The target is a methyltransferase from Bacilli, possibly a single domain, with the sequence: MTSPLTYELFNEDYQHILDHKVKGDLLIIDPPYNINIGDNEWDNDFDYEELFGVLKETLATDGTILLFNPPQNLVLLIKLIEQFEFELQDLLLWQKPNIVPSYIRSQGYTTKGREYIFYLTHKGKKPYFKLHSFKKYHDGIYKYPRVTSNNRVHICQKPNNLIEDLIMRHSKPNDLVIDLFLGSGVSAKVASQLRRHFIGYENDLETYNQIIGVLKS

The starting design is a 67-residue minibinder with the sequence: MRVLVLRDENGNIILALIEPDPSDSPVPGLEELTDPAELEAFRERHRAFRERFSREGRDERDRDRDR

The site centres on the target strand from Thr6 to Asn11. Nearby lie the target's His20 to Asp25, strand residues Leu176, His197 and Ile199, and a helix bearing Tyr208, Ile212 and Leu215. The binder lays its second strand alongside the target's and sets its first helix across the neighbouring surface.

All structures and binding effects here are computed estimates, which only experiment could confirm. Each round mutates the best design so far, the incumbent, initially the starting design.

## Round 1: positions 49 and 59

The binder mutations are phenylalanine 49 to histidine and aspartate 59 to glutamine. Phe49, on the first helix, packs against target Thr6, Leu176, His197 and Ile199; Asp59 has no stable contact.

The variant is predicted to engage the target less tightly than the incumbent. No reliable pose emerges, but a polar imidazole plausibly suits this largely nonpolar patch poorly.

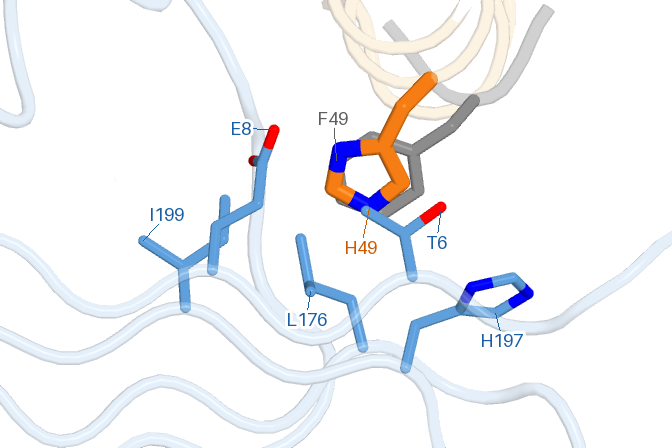
Phenylalanine 49 to histidine, with the old side chain gray, the new one orange, and target Thr6, Leu176, His197 and Ile199 blue. In every panel, a dashed line is a polar contact in that particular model; the text counts only contacts that most of the models share.

## Round 2: positions 46 and 60

The binder changes histidine 46 to serine and glutamate 60 to arginine. His46 packs against and hydrogen-bonds to target Glu8, while Glu60 makes no lasting contact.

With these mutations, we see much tighter predicted binding, and the variant becomes the incumbent. Ser46 keeps the hydrogen bond, Arg60 stays free, and binder Ile18 gains backbone hydrogen bonds to target Asn11 and Tyr208. The smaller serine may let the strands settle together, though neither mutation is tested alone.

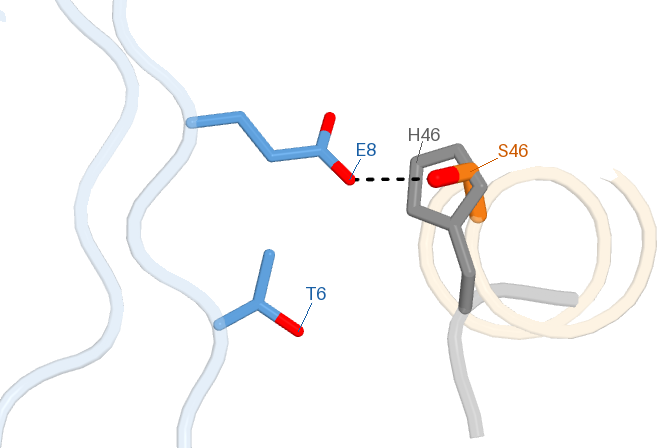
Histidine 46 to serine, beside target Thr6 and Glu8.

## Round 3: positions 19 and 50

Binder glutamate 19 goes to glutamine and arginine 50 to asparagine. Glu19 has no steady partner; Arg50 forms a salt bridge with target Glu8, hydrogen-bonds to His20 and packs against His20 and Val22.

Computed binding strength grows, and both mutations are carried forward. Asn50 keeps the contacts with target His20 and Val22 but loses the salt bridge, while Gln19 grazes target Asn11, Leu205 and Tyr208. Removing a charge from the strand's end may ease its approach.

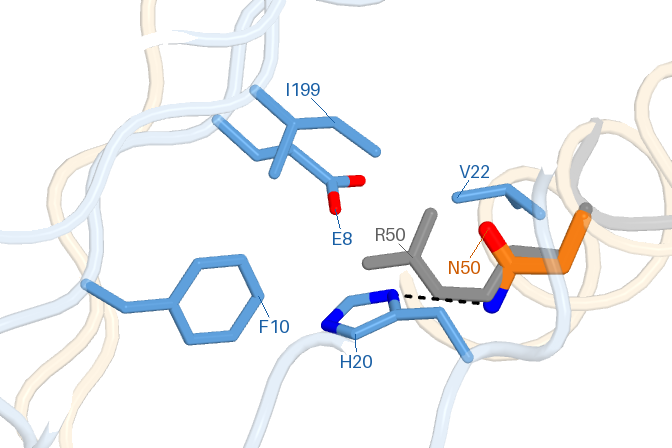
Arginine 50 to asparagine, near target Glu8, His20 and Val22.

## Round 4: positions 49 and 58

The binder takes phenylalanine 49 to tyrosine and arginine 58 to asparagine. Phe49 occupies the patch around target Leu176. Arg58, on the second helix, pairs with target Asp25, hydrogen-bonds to the Lys23 backbone and packs against Lys23 and Ala60.

Predicted recognition is far poorer, with no dependable pose. The tyrosine hydroxyl may be hard to bury, and asparagine lacks arginine's reach and charge.

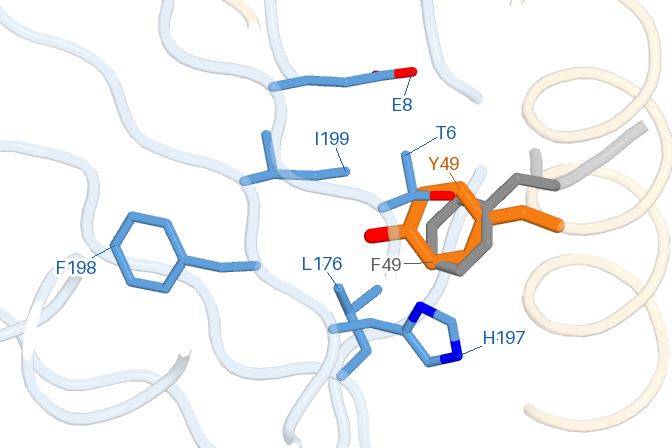
Phenylalanine 49 to tyrosine, among target Thr6, Leu176, His197 and Ile199.

## Round 5: positions 16 and 18

On the binder strand, alanine 16 becomes isoleucine and isoleucine 18 becomes valine. Ala16 pairs through its backbone with target Tyr7 and Leu9. Ile18 does so with Leu9 and Asn11, and packs against Glu8 and Phe10.

The pair is a large downgrade to modelled binding. Backbone pairing survives, but packing against target Glu8 passes from position 18 to Ile16. The added bulk may crowd the strands while valine covers less surface.

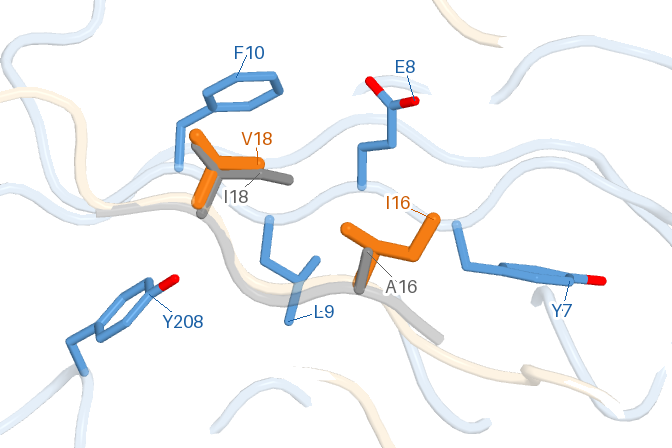
Isoleucine 18 to valine and alanine 16 to isoleucine, along target Tyr7 to Phe10.

## Round 6: positions 49 and 58

Binder phenylalanine 49, seated by target Leu176, changes to valine, and arginine 58, the partner of target Asp25, to lysine.

This binder is expected to hold the target less tightly than the incumbent. Val49 reaches only target Thr6, and Lys58 finds no stable partner. Preserving hydrophobicity and charge seems insufficient without the ring's breadth and the guanidinium's hydrogen-bonding geometry.

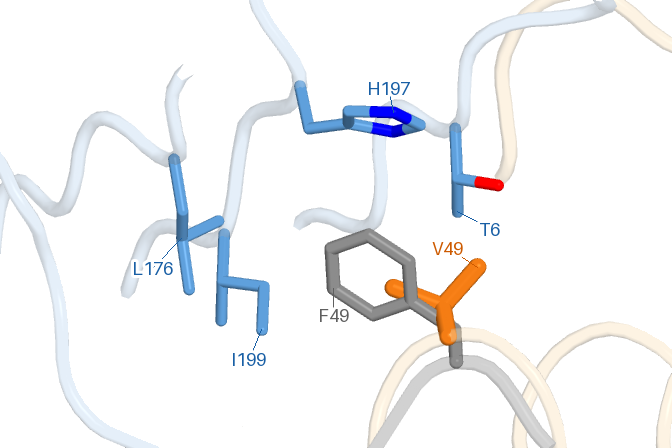
Phenylalanine 49 to valine, facing target Thr6, Leu176, His197 and Ile199.

## Round 7: positions 25 and 53

The binder mutations are serine 25 to alanine and phenylalanine 53 to valine. Ser25, in a loop, brushes target Leu205. Phe53 packs against target Val22, Leu176 and His197 and shares a backbone hydrogen bond with Lys23.

Introducing them gives much looser predicted binding and leaves the pose uncertain. Loss of the ring is the likelier cause, since valine would fill little of its space.

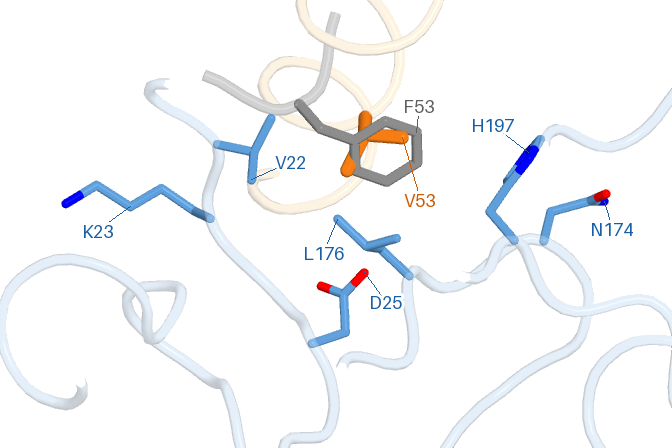
Phenylalanine 53 to valine, near target Val22, Lys23, Leu176 and His197.

## Round 8: positions 18 and 20

Binder isoleucine 18, paired with the target strand, becomes proline, and proline 20, resting on target Glu12, becomes asparagine.

Computed binding strength shrinks sharply. Pro18 retains only packing against target Phe10, Asn20 loses contact, and binder Ala16 also sheds its backbone bonds. Proline has no amide hydrogen to donate, which probably helps unzip the strands.

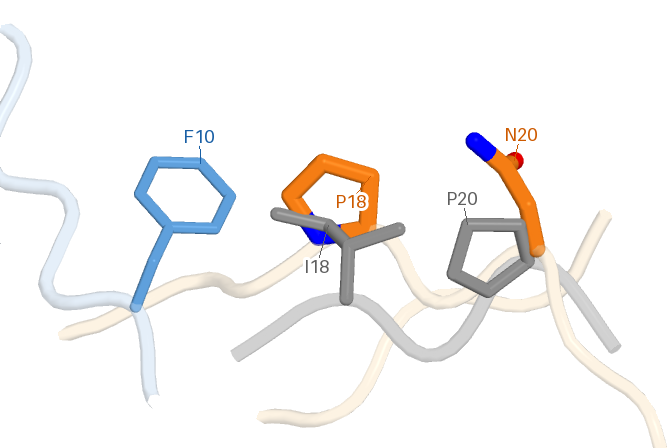
Isoleucine 18 to proline and proline 20 to asparagine, with target Phe10 and the old binder laid onto the new pose.

## Round 9: positions 16 and 53

The binder changes alanine 16 to leucine and phenylalanine 53 to arginine. Ala16 pairs with the target strand, and Phe53 covers target Val22, Leu176 and His197.

Modelled recognition is much poorer, and the binder cannot be placed with confidence. Leucine may crowd the strand, while arginine would bring charge onto a largely nonpolar surface near target Lys23.

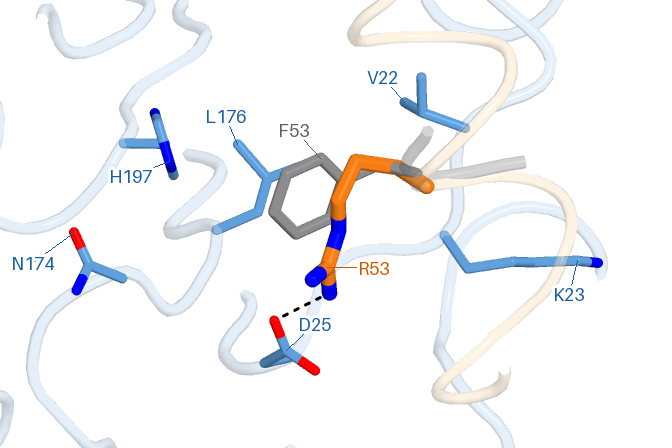
Phenylalanine 53 to arginine, near target Val22, Lys23, Leu176 and His197.

## Round 10: positions 50 and 55

Binder asparagine 50 returns to arginine, and arginine 55 becomes aspartate. Asn50 contacts target His20 and Val22; Arg55 lightly touches target Lys21 and Lys23.

The pair is an upgrade to predicted binding and defines the new incumbent. Arg50 regains its salt bridge with target Glu8 and contacts Phe10 and His20. Asp55 forms a salt bridge with target Lys23, and binder Gln19 now hydrogen-bonds to target Asn11. Replacing repulsion with attraction at 55 probably helps, although the two contributions cannot be separated.

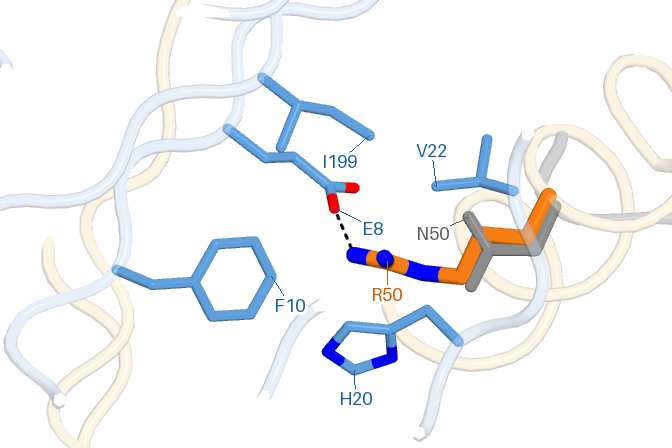
Asparagine 50 to arginine, near target Glu8, Phe10 and His20.

## Round 11: positions 20 and 53

Binder proline 20, against target Glu12, goes to arginine, and phenylalanine 53, against target Leu176 and His197, to glutamate.

The variant is predicted to engage the target far less tightly than the incumbent, with no trustworthy pose. A carboxylate is probably costly to bury here, and losing proline may slacken the loop.

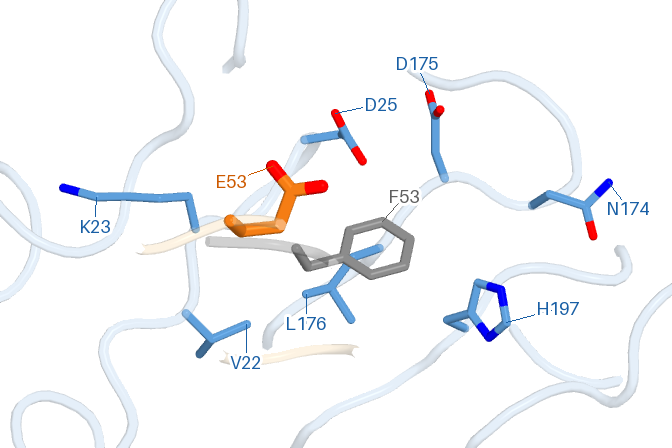
Phenylalanine 53 to glutamate, laid onto the earlier design's pose near target Lys23, Leu176 and His197.

## Round 12: positions 15 and 19

The binder takes leucine 15 to glycine and glutamine 19 to glutamate. Leu15 packs against target Tyr7, Leu9 and Leu215, and Gln19 hydrogen-bonds to target Asn11.

With these mutations, we see much looser computed binding. Gly15 only skims target Tyr7, and Glu19 loses the hydrogen bond. Glycine likely leaves a hydrophobic gap and makes the strand more flexible.

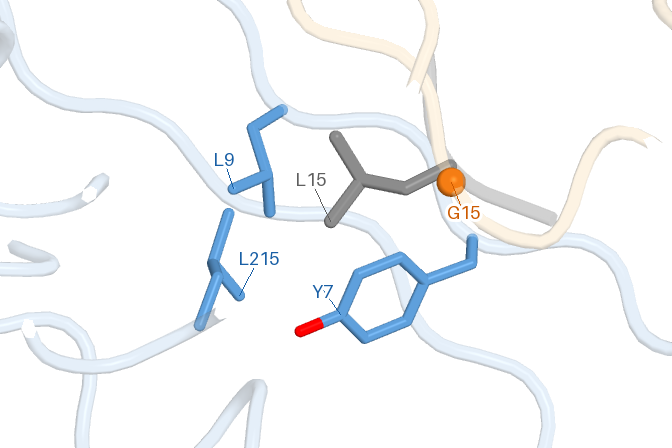
Leucine 15 to glycine, facing target Tyr7, Leu9 and Leu215.

## Round 13: positions 18 and 27

Binder isoleucine 18 and valine 27 both become alanine. Ile18 lies over target Glu8 and Phe10; Val27, in the loop, meets target Tyr208 and Ile212.

Predicted binding strength falls steeply. Ala27 keeps its partners, whereas Ala18 scarcely reaches target Phe10 and loses its backbone bonds. This suggests that side-chain packing at 18 supports the strand pairing.

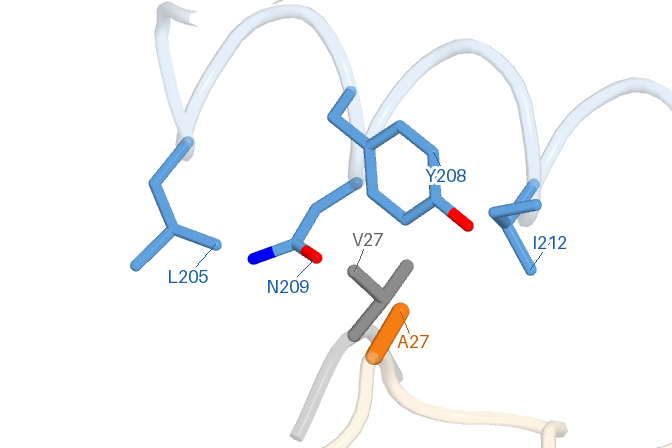
Valine 27 to alanine, beside target Tyr208 and Ile212.

## Round 14: positions 15 and 42

The binder mutations are leucine 15 to threonine and phenylalanine 42 to alanine. Leu15 sits among target Tyr7, Leu9 and Leu215, while Phe42 grazes target Glu8.

Recognition is expected to be far poorer. Thr15 makes only glancing contact with target Tyr7 and Leu215, and Ala42 has no steady partner. Threonine appears too short and polar for this cluster, though losing Phe42 may also matter.

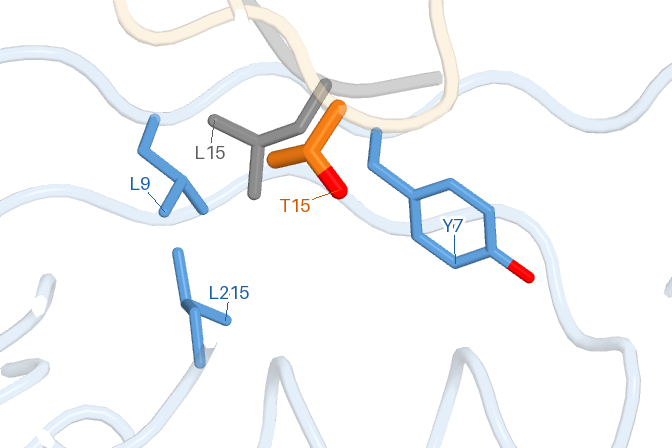
Leucine 15 to threonine, facing target Tyr7, Leu9 and Leu215.

## Round 15: positions 18 and 29

Binder isoleucine 18, over target Glu8 and Phe10, becomes lysine. Glycine 29, whose backbone hydrogen-bonds to target Lys216, becomes asparagine.

The pair is a large downgrade to computed binding. Lys18 keeps the strand pairing and gains a salt bridge with target Glu8, but Asn29 loses its hydrogen bond, as does binder Gln19. The new charge pair may not repay the loss of isoleucine's branched packing, or the loop may need glycine's flexibility.

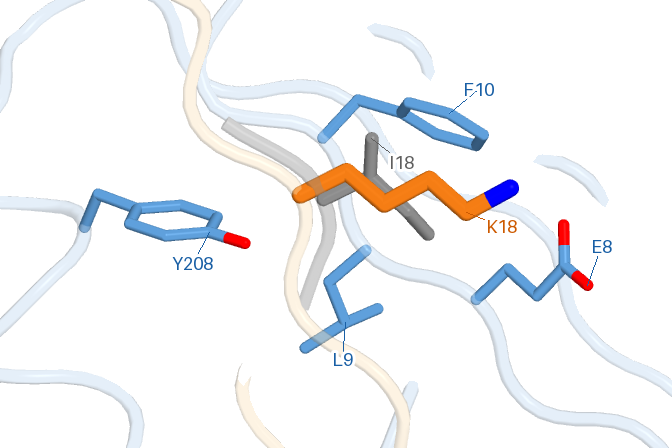
Isoleucine 18 to lysine, near target Glu8 and Phe10.

## Round 16: positions 14 and 49

The binder changes isoleucine 14 to phenylalanine and phenylalanine 49 to histidine. Ile14 brushes target Tyr7, and Phe49 spans target Thr6, Leu176, His197 and Ile199.

This binder is predicted to grip the target much less tightly than the incumbent. Phe14 packs against target Tyr7, and His49 hydrogen-bonds to Thr6 but loses Leu176 and Ile199. As round 1 also suggests, nonpolar coverage at 49 seems worth more than a polar group.

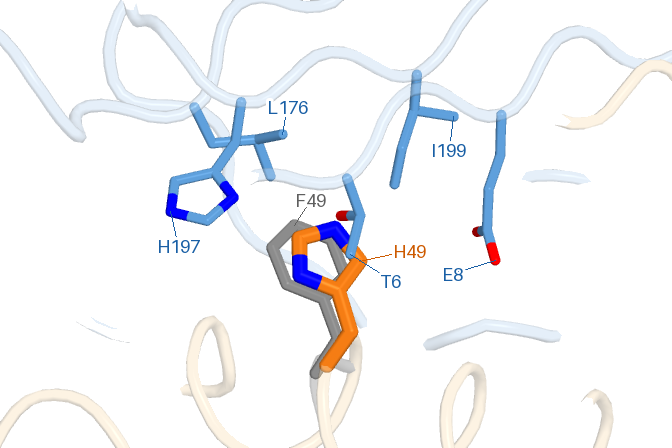
Phenylalanine 49 to histidine, among target Thr6, Leu176, His197 and Ile199.

## Round 17: positions 25 and 50

Binder serine 25, close to target Leu205, goes to aspartate, and arginine 50, which contacts target Glu8, Phe10 and His20, to glutamate.

Introducing them gives much looser predicted binding. Binder Asp25 has no lasting contact, and Glu50 keeps target His20 but loses the salt bridge. Since neutral asparagine is tolerated at 50, repulsion from target Glu8 is a likelier explanation than the missing bridge alone.

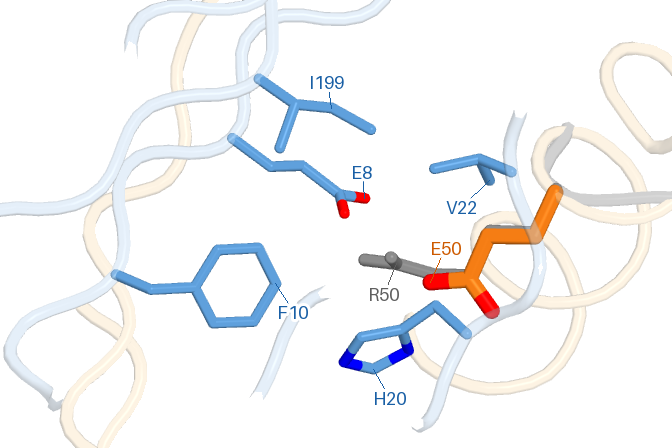
Arginine 50 to glutamate, near target Glu8, His20 and Val22.

## What the target wants from a binder

The best design comes from round 10 and is predicted to bind far better than the start, with a confidently modelled interface. It carries glutamate 19 to glutamine, histidine 46 to serine, arginine 55 to aspartate and glutamate 60 to arginine, with Arg50 restored.

Its sequence is: MRVLVLRDENGNIILALIQPDPSDSPVPGLEELTDPAELEAFRERSRAFRERFSDEGRDRRDRDRDR

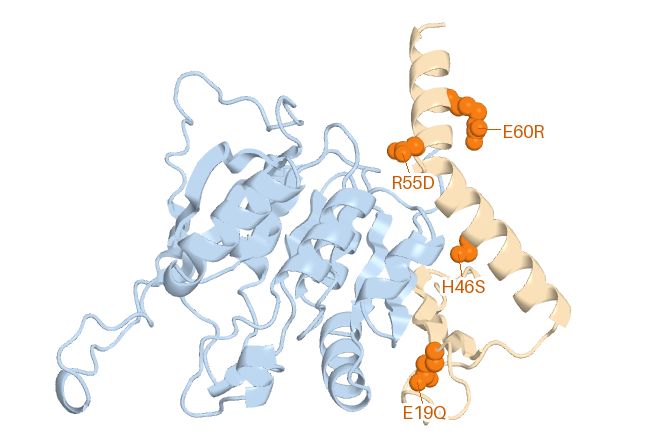
The final complex, with the target pale blue, the binder pale orange and side chains that differ from the start as orange spheres.

Because mutations come in pairs, preferences at single positions remain inferences. The predictions favor a binder strand paired with target Tyr7 to Asn11, with a small residue at 16, substantial aliphatic side chains at 15 and 18, and a neutral amide at 19. On the first helix they favor phenylalanine at 49 and 53, covering the surface around target Leu176 and His197.

Around this core, they favor a small hydrogen-bonding residue at binder position 46 and complementary charges: binder Arg50 with target Glu8, binder Asp55 with target Lys23, and binder Arg58 with target Asp25. They disfavor proline or glycine in the pairing strand, added bulk at 16, an acid at 50, and smaller or more polar replacements at 15, 18, 49 and 53.